The starting design is a 125-residue nanobody that lays its three CDR loops across a site made mostly of β-strands on a YabP/YqfC family sporulation protein from Clostridia.

Target sequence: MGEKTDKVRFGLTGGTIRTEILGSRRLILEGCDGIVEYGAEEIGFRCGRQQVWVKGKNLQLVRVEEDSAVLTGKIEEVAYR

Starting nanobody: QVQLVESGGGLVQAGGSLRLSCAASGSLDDYIAVGWYRQAPGKQRELVAAIIAGSITKYADSVKGRFTISRGNAKNTVYLQMNSLSVEDTAVYYCAAGRSAPFSESGLIDTVDYWGQGTQVTVSS

Structures and effects on binding alike are computed from a model of the interface, not measured. Numbering is sequential along each chain, without an antibody scheme.

In CDR1, Ile32 lies along target Ile35 to Tyr38. In CDR2, Ala53 meets target Tyr38 and Leu61, Ile56 covers target Leu61 to Val64, and Lys58 hydrogen bonds to the backbone of target Val64. In CDR3, Ala101 and Phe103 make main-chain hydrogen bonds with target Ile35 and Asp33, respectively. Phe103 also nestles among target Cys32 to Ile35, Phe45, Val64 and Glu66 to Ala69. This design is the first template, and any variant that outranks the template replaces it.

Round 1 combines p.Ile32Met, p.Ile56Leu and p.Phe103Asn, one in each CDR, and ranks lower. The nanobody docks differently: Met32 moves to target Leu61 and Arg63, while Leu56 moves to target Glu37 and Tyr38. Asn103 leaves the ring's pocket for target Tyr38 and Ala40, and hydrogen bonds to the backbone of target Leu59. A small amide probably suits that pocket poorly, but the three effects cannot be separated.

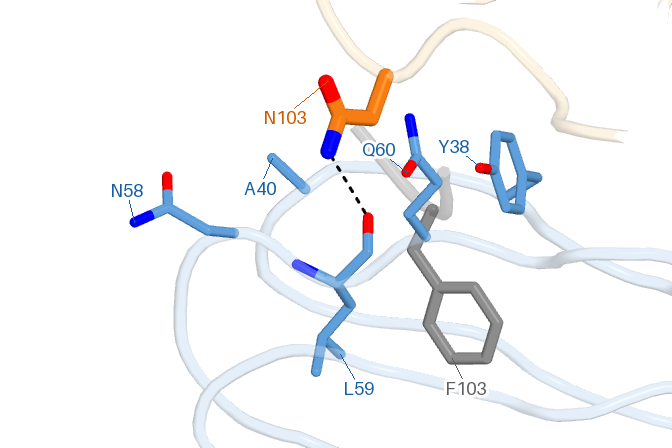
The p.Phe103Asn site near target Tyr38, Ala40 and Leu59, with the old binder laid onto the new pose (old side chain gray, new orange, target blue). These views use one predicted model apiece and draw its polar contacts as dashes; the text goes by what most predictions agree on, which may be fewer bonds.

Round 2 makes p.Ile32Leu alone in CDR1, giving a far poorer predicted binder. Isoleucine follows the target strand from Ile35 to Tyr38, whereas the leucine variant cannot be placed reliably. The two are isomers, so the branch point seems to matter more than hydrophobic bulk.

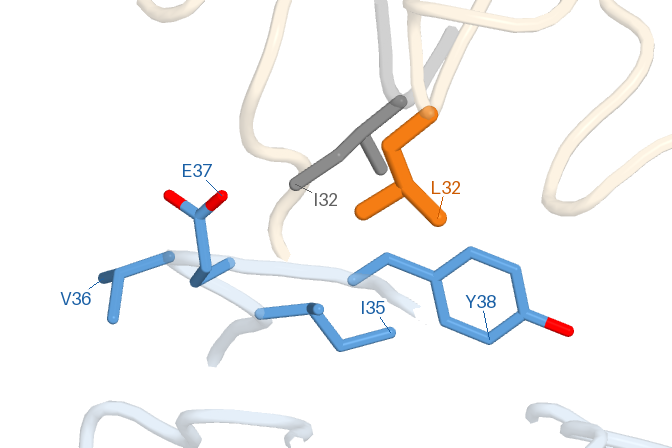
The p.Ile32Leu substitution beside target Ile35, Val36, Glu37 and Tyr38.

In round 3, p.Ser100Thr in CDR3 ranks higher and is carried into the template. Serine only grazes target Ile35 and Val36, while threonine rests against Val36. The added methyl plausibly gives that valine a nonpolar partner without sacrificing the hydroxyl.

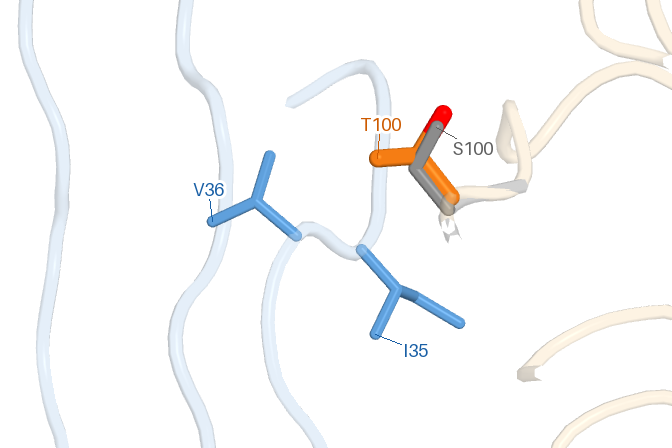
The p.Ser100Thr substitution next to target Ile35 and Val36.

Round 4 tries p.Phe103Leu in CDR3 and ranks far lower. No dependable docking emerges, so there are no new contacts to read. Leucine presumably lacks the size and flat face that let phenylalanine fill the space among target Ile35, Phe45 and Val64.

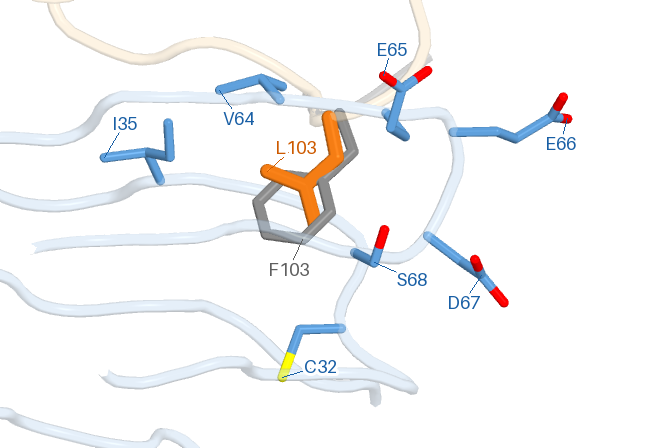
The p.Phe103Leu site with target Cys32, Ile35 and Val64 to Ser68.

With p.Thr100Val, round 5 yields a much poorer predicted binder. Valine touches target Val36 just as threonine does, so the contacts do not explain the drop. Since the shapes are nearly alike, I suspect the missing hydroxyl, which might help hold CDR3 in position.

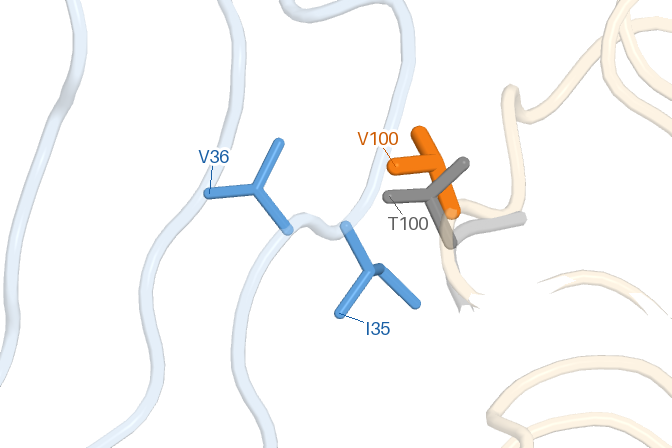
The p.Thr100Val substitution beside target Ile35 and Val36.

Round 6 joins p.Ile56Leu in CDR2 to p.Ala101Leu and p.Phe103Tyr in CDR3, and ranks far lower. The nanobody's placement becomes uncertain. Leu56 could fit target Leu61 to Val64 less well, Leu101 could crowd the backbone pairing with target Ile35, or Tyr103 could push a hydroxyl into a snug pocket. None is tested alone.

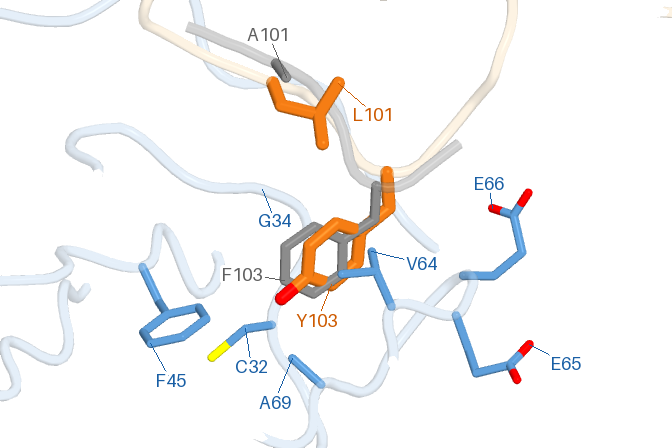
The p.Phe103Tyr and p.Ala101Leu sites with target Cys32, Gly34, Phe45 and Val64.

Round 7 introduces p.Ala33Val in CDR1, and the variant is a far poorer predicted binder. Neither side chain makes lasting contact with the target, but the neighbouring binder residue Ile32 loses target Val36. The extra bulk may disturb the loop from within the nanobody.

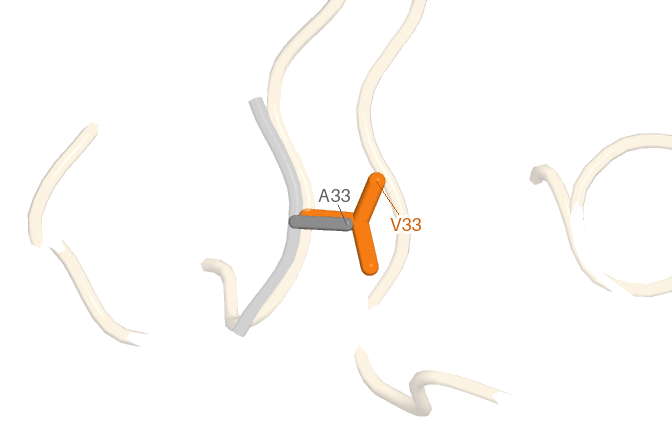
The p.Ala33Val site, with no target residue near enough to draw.

In round 8, p.Thr100Ile ranks far below the template. Isoleucine keeps the contact with target Val36, again leaving no visible cause. Taken with serine and valine, it suggests that this CDR3 position does best with both a hydroxyl and a methyl.

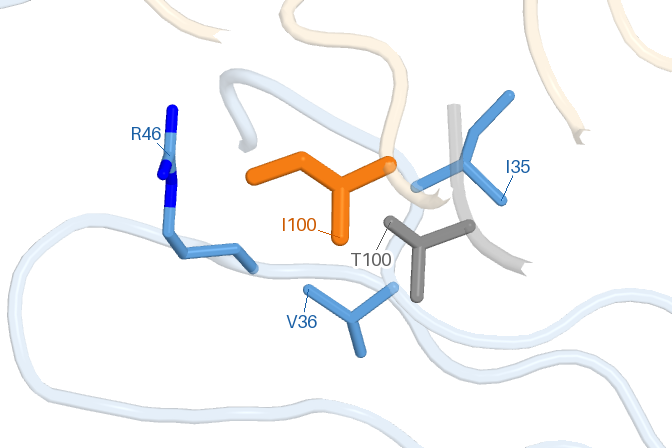
The p.Thr100Ile substitution near target Ile35, Val36 and Arg46.

Round 9 repeats p.Ile32Leu, now alongside Thr100, and ranks far lower. Leu32 retains target Ile35 and Tyr38 but gives up Val36 and Glu37 between them, and binder Ala53 parts from target Leu61. Isoleucine's β-branch appears to follow this strand more closely.

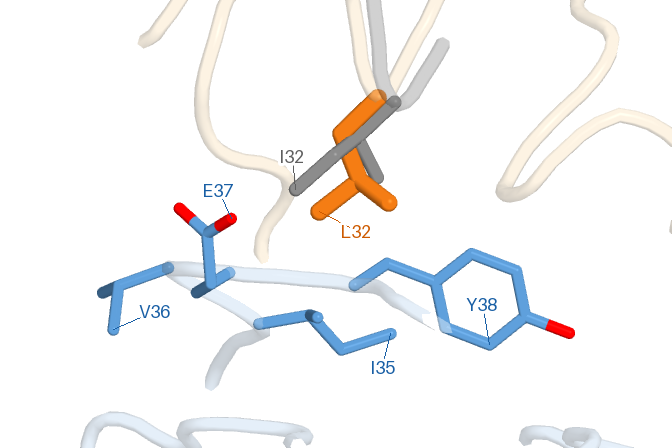
The p.Ile32Leu site along target Ile35 to Tyr38.

Round 10 alters CDR3 with p.Arg99Asn, p.Phe103Leu and p.Ser104Arg, producing a far poorer predicted binder. The pose shifts. Leu103 keeps the backbone bond to target Asp33 but loses target Phe45 and Glu66 to Ala69. Asn99 skims target Ile35 and Val36, where arginine had no stable partner, and position 104 goes from brushing target Glu66 to lying against it and Asp33. Binder Asp110 gains a salt bridge to target Arg46, while Ile32 loses target Val36 and Lys58 its bond to target Val64. Round 4 makes Leu103 the likeliest cause, though the others may contribute.

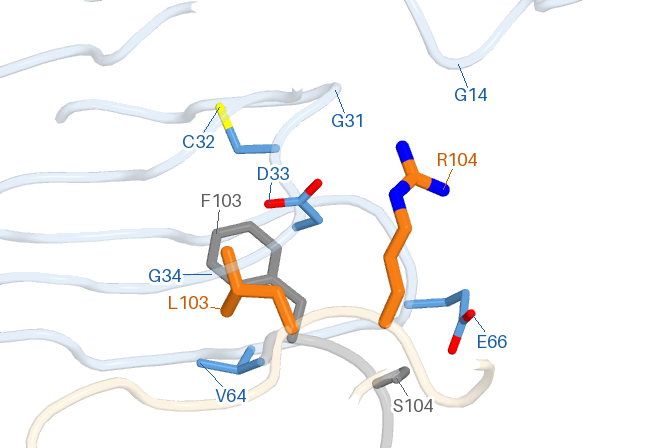
The p.Phe103Leu and p.Ser104Arg sites with target Cys32, Asp33, Gly34, Val64 and Glu66.

Round 11 brings together p.Ile56Val in CDR2 with p.Pro102Ala and p.Val112Ala in CDR3, and ranks much lower. The shorter Val56 no longer reaches target Arg63. Binder Lys58 loses its bond to target Val64, while binder Ser55 gains one to the backbone of target Leu61. Position 102 stays at the fringe of the interface and 112 outside it. CDR2 may have slipped along the strand, but no single substitution can be blamed.

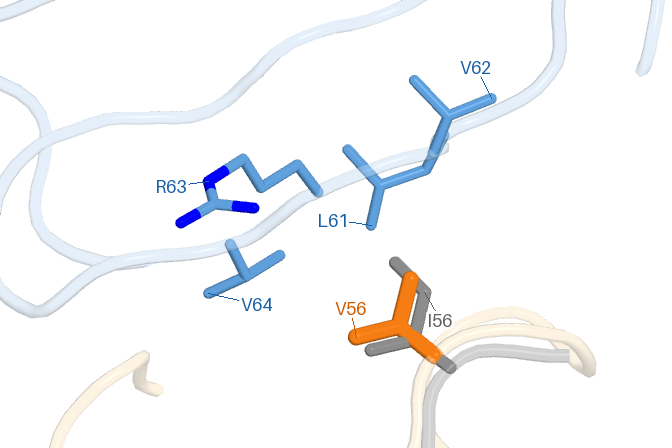
The p.Ile56Val substitution against target Leu61 to Val64.

In round 12, p.Phe103Met gives a far poorer predicted binder. Methionine keeps the backbone bond and the ring's neighbours, except target Glu66. Binder Ala101 settles against target Ile35, but Ala53 loses target Leu61 and Lys58 its bond to target Val64. Binder Glu105 gains a backbone hydrogen bond to target Glu66, with their negative charges close together. A flexible chain seems able to occupy the pocket without seating the nanobody as the rigid ring does.

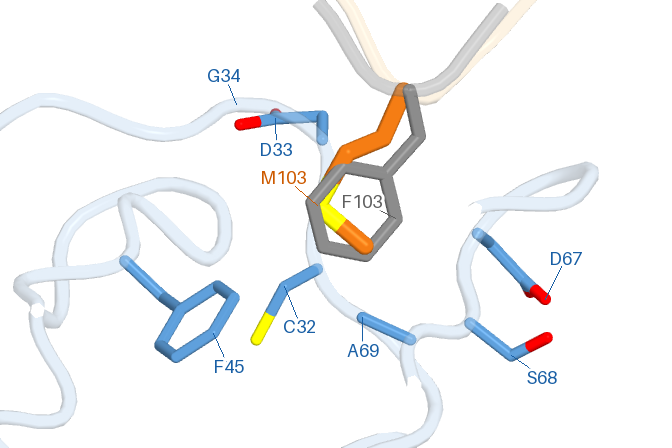
The p.Phe103Met site among target Cys32 to Gly34, Phe45 and Asp67 to Ala69.

Round 13 places p.Ala53Leu in CDR2 and ranks far lower. Alanine's methyl fits against target Tyr38 and Leu61, whereas the leucine variant finds no convincing position. There is probably too little room for the larger side chain.

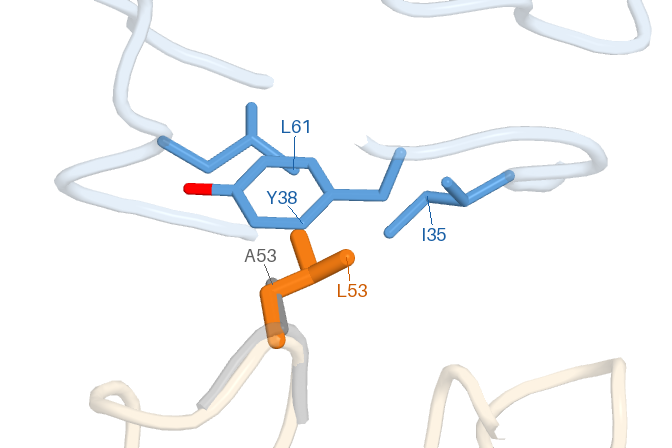
The p.Ala53Leu variant laid onto the earlier design's pose, with target Ile35, Tyr38 and Leu61.

Round 14 tests p.Glu105Val in CDR3, a better predicted binder that becomes the template. Neither residue touches the target consistently, so direct contacts offer no explanation. Removing a negative charge may help near the target's acidic Glu65 to Asp67 loop, which Glu105 approaches in round 12.

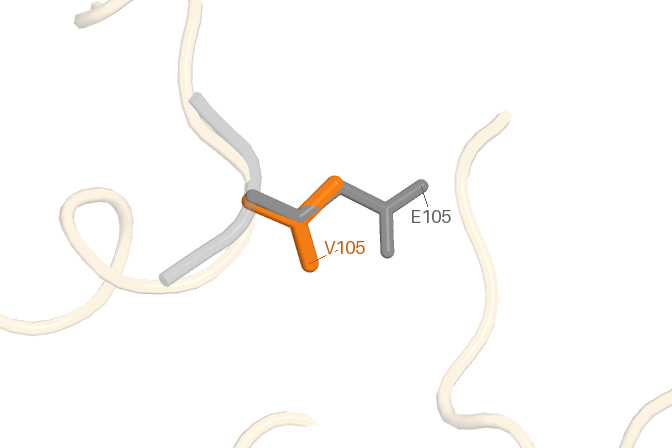
The p.Glu105Val site, with no target residue close enough to show.

Round 15 combines p.Ala33Gln in CDR1 with p.Thr100Ser and p.Phe103Met in CDR3, and ranks far lower. Gln33, like alanine, has no regular target partner, and Ser100 returns to skimming target Ile35 and Val36. Met103 keeps its backbone bond but loses target Gly34, Ile35, Asp67 and Ala69. Binder Ala53 gains a backbone hydrogen bond to target Tyr38. Ser100 and Met103 each fare worse in earlier single comparisons, so both probably contribute.

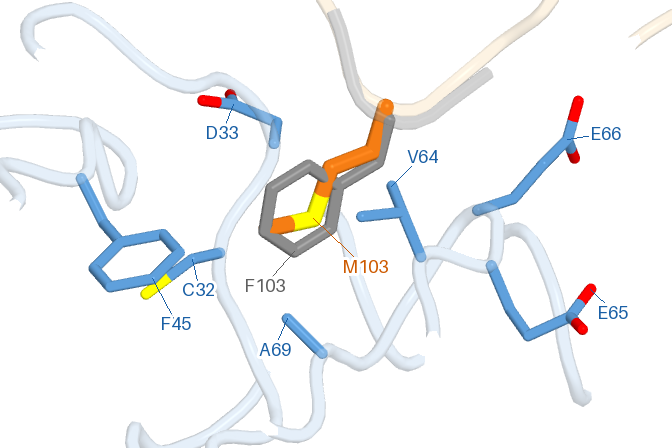
The p.Phe103Met site with target Cys32, Asp33, Phe45, Val64 and Glu66.

Round 16 combines p.Gly54Arg in CDR2 with p.Pro102Ala and p.Ser104Lys in CDR3, and ranks higher, so all three are kept. Arg54 lies against target Tyr38, where glycine made no stable contact, and Lys104 leans on target Glu66, which serine only brushed. Ala102, like proline, grazes target Asp33, Gly34 and Arg46. Arginine suits an aromatic neighbour and lysine an acidic one, but the gain belongs to the set.

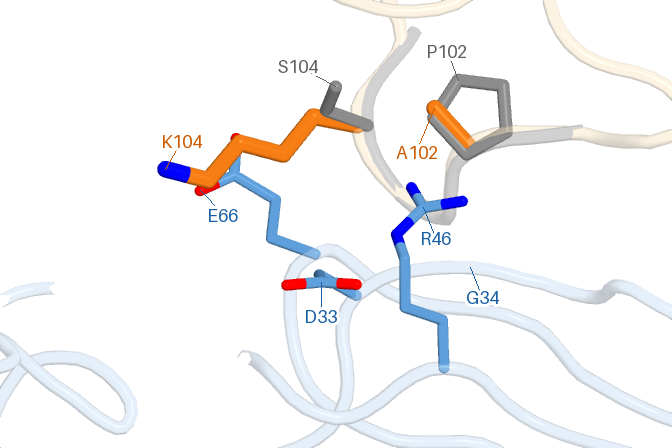
The p.Pro102Ala and p.Ser104Lys sites with target Asp33, Gly34, Arg46 and Glu66.

The best design overall carries p.Gly54Arg, p.Ser100Thr, p.Pro102Ala, p.Ser104Lys and p.Glu105Val. It is a far better predicted binder than the start, and its interface is modelled with confidence.

Final nanobody: QVQLVESGGGLVQAGGSLRLSCAASGSLDDYIAVGWYRQAPGKQRELVAAIIARSITKYADSVKGRFTISRGNAKNTVYLQMNSLSVEDTAVYYCAAGRTAAFKVSGLIDTVDYWGQGTQVTVSS

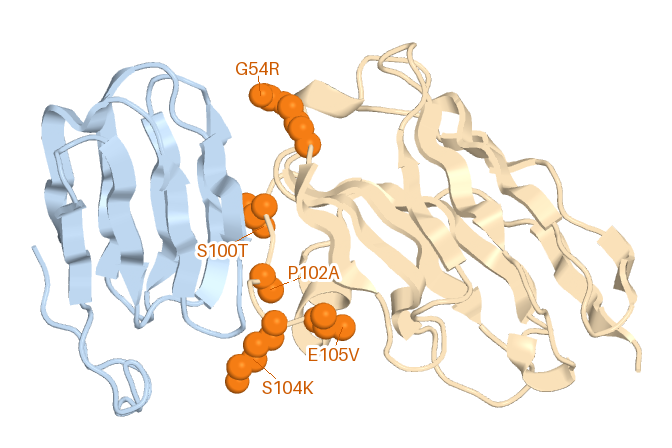
The whole final complex, with the target pale blue, the binder pale orange and side chains that differ from the start as orange spheres.

Against this target, the predictions favor a closely fitted hydrophobic core, with binder positions 101 and 103 bonded backbone to backbone with target Ile35 and Asp33. They prefer phenylalanine at 103 for the pocket by target Phe45 and Val64, isoleucine at 32 along the strand, and threonine at 100 against target Val36. Binder positions 33 and 53 are best left small. Ile56 and Lys58 hold the target's Leu61 to Val64 strand and seem worth keeping, although neither is varied alone.

At the rim, the predictions favor replacing the binder's Glu105 with valine and, as a set with Ala102, placing long basic side chains by target Tyr38 and Glu66. They disfavor leucine at binder position 32, leucine or methionine at 103, purely aliphatic replacements for Thr100, and added bulk at 33 or 53. In this core, even a conservative substitution can carry a large predicted cost.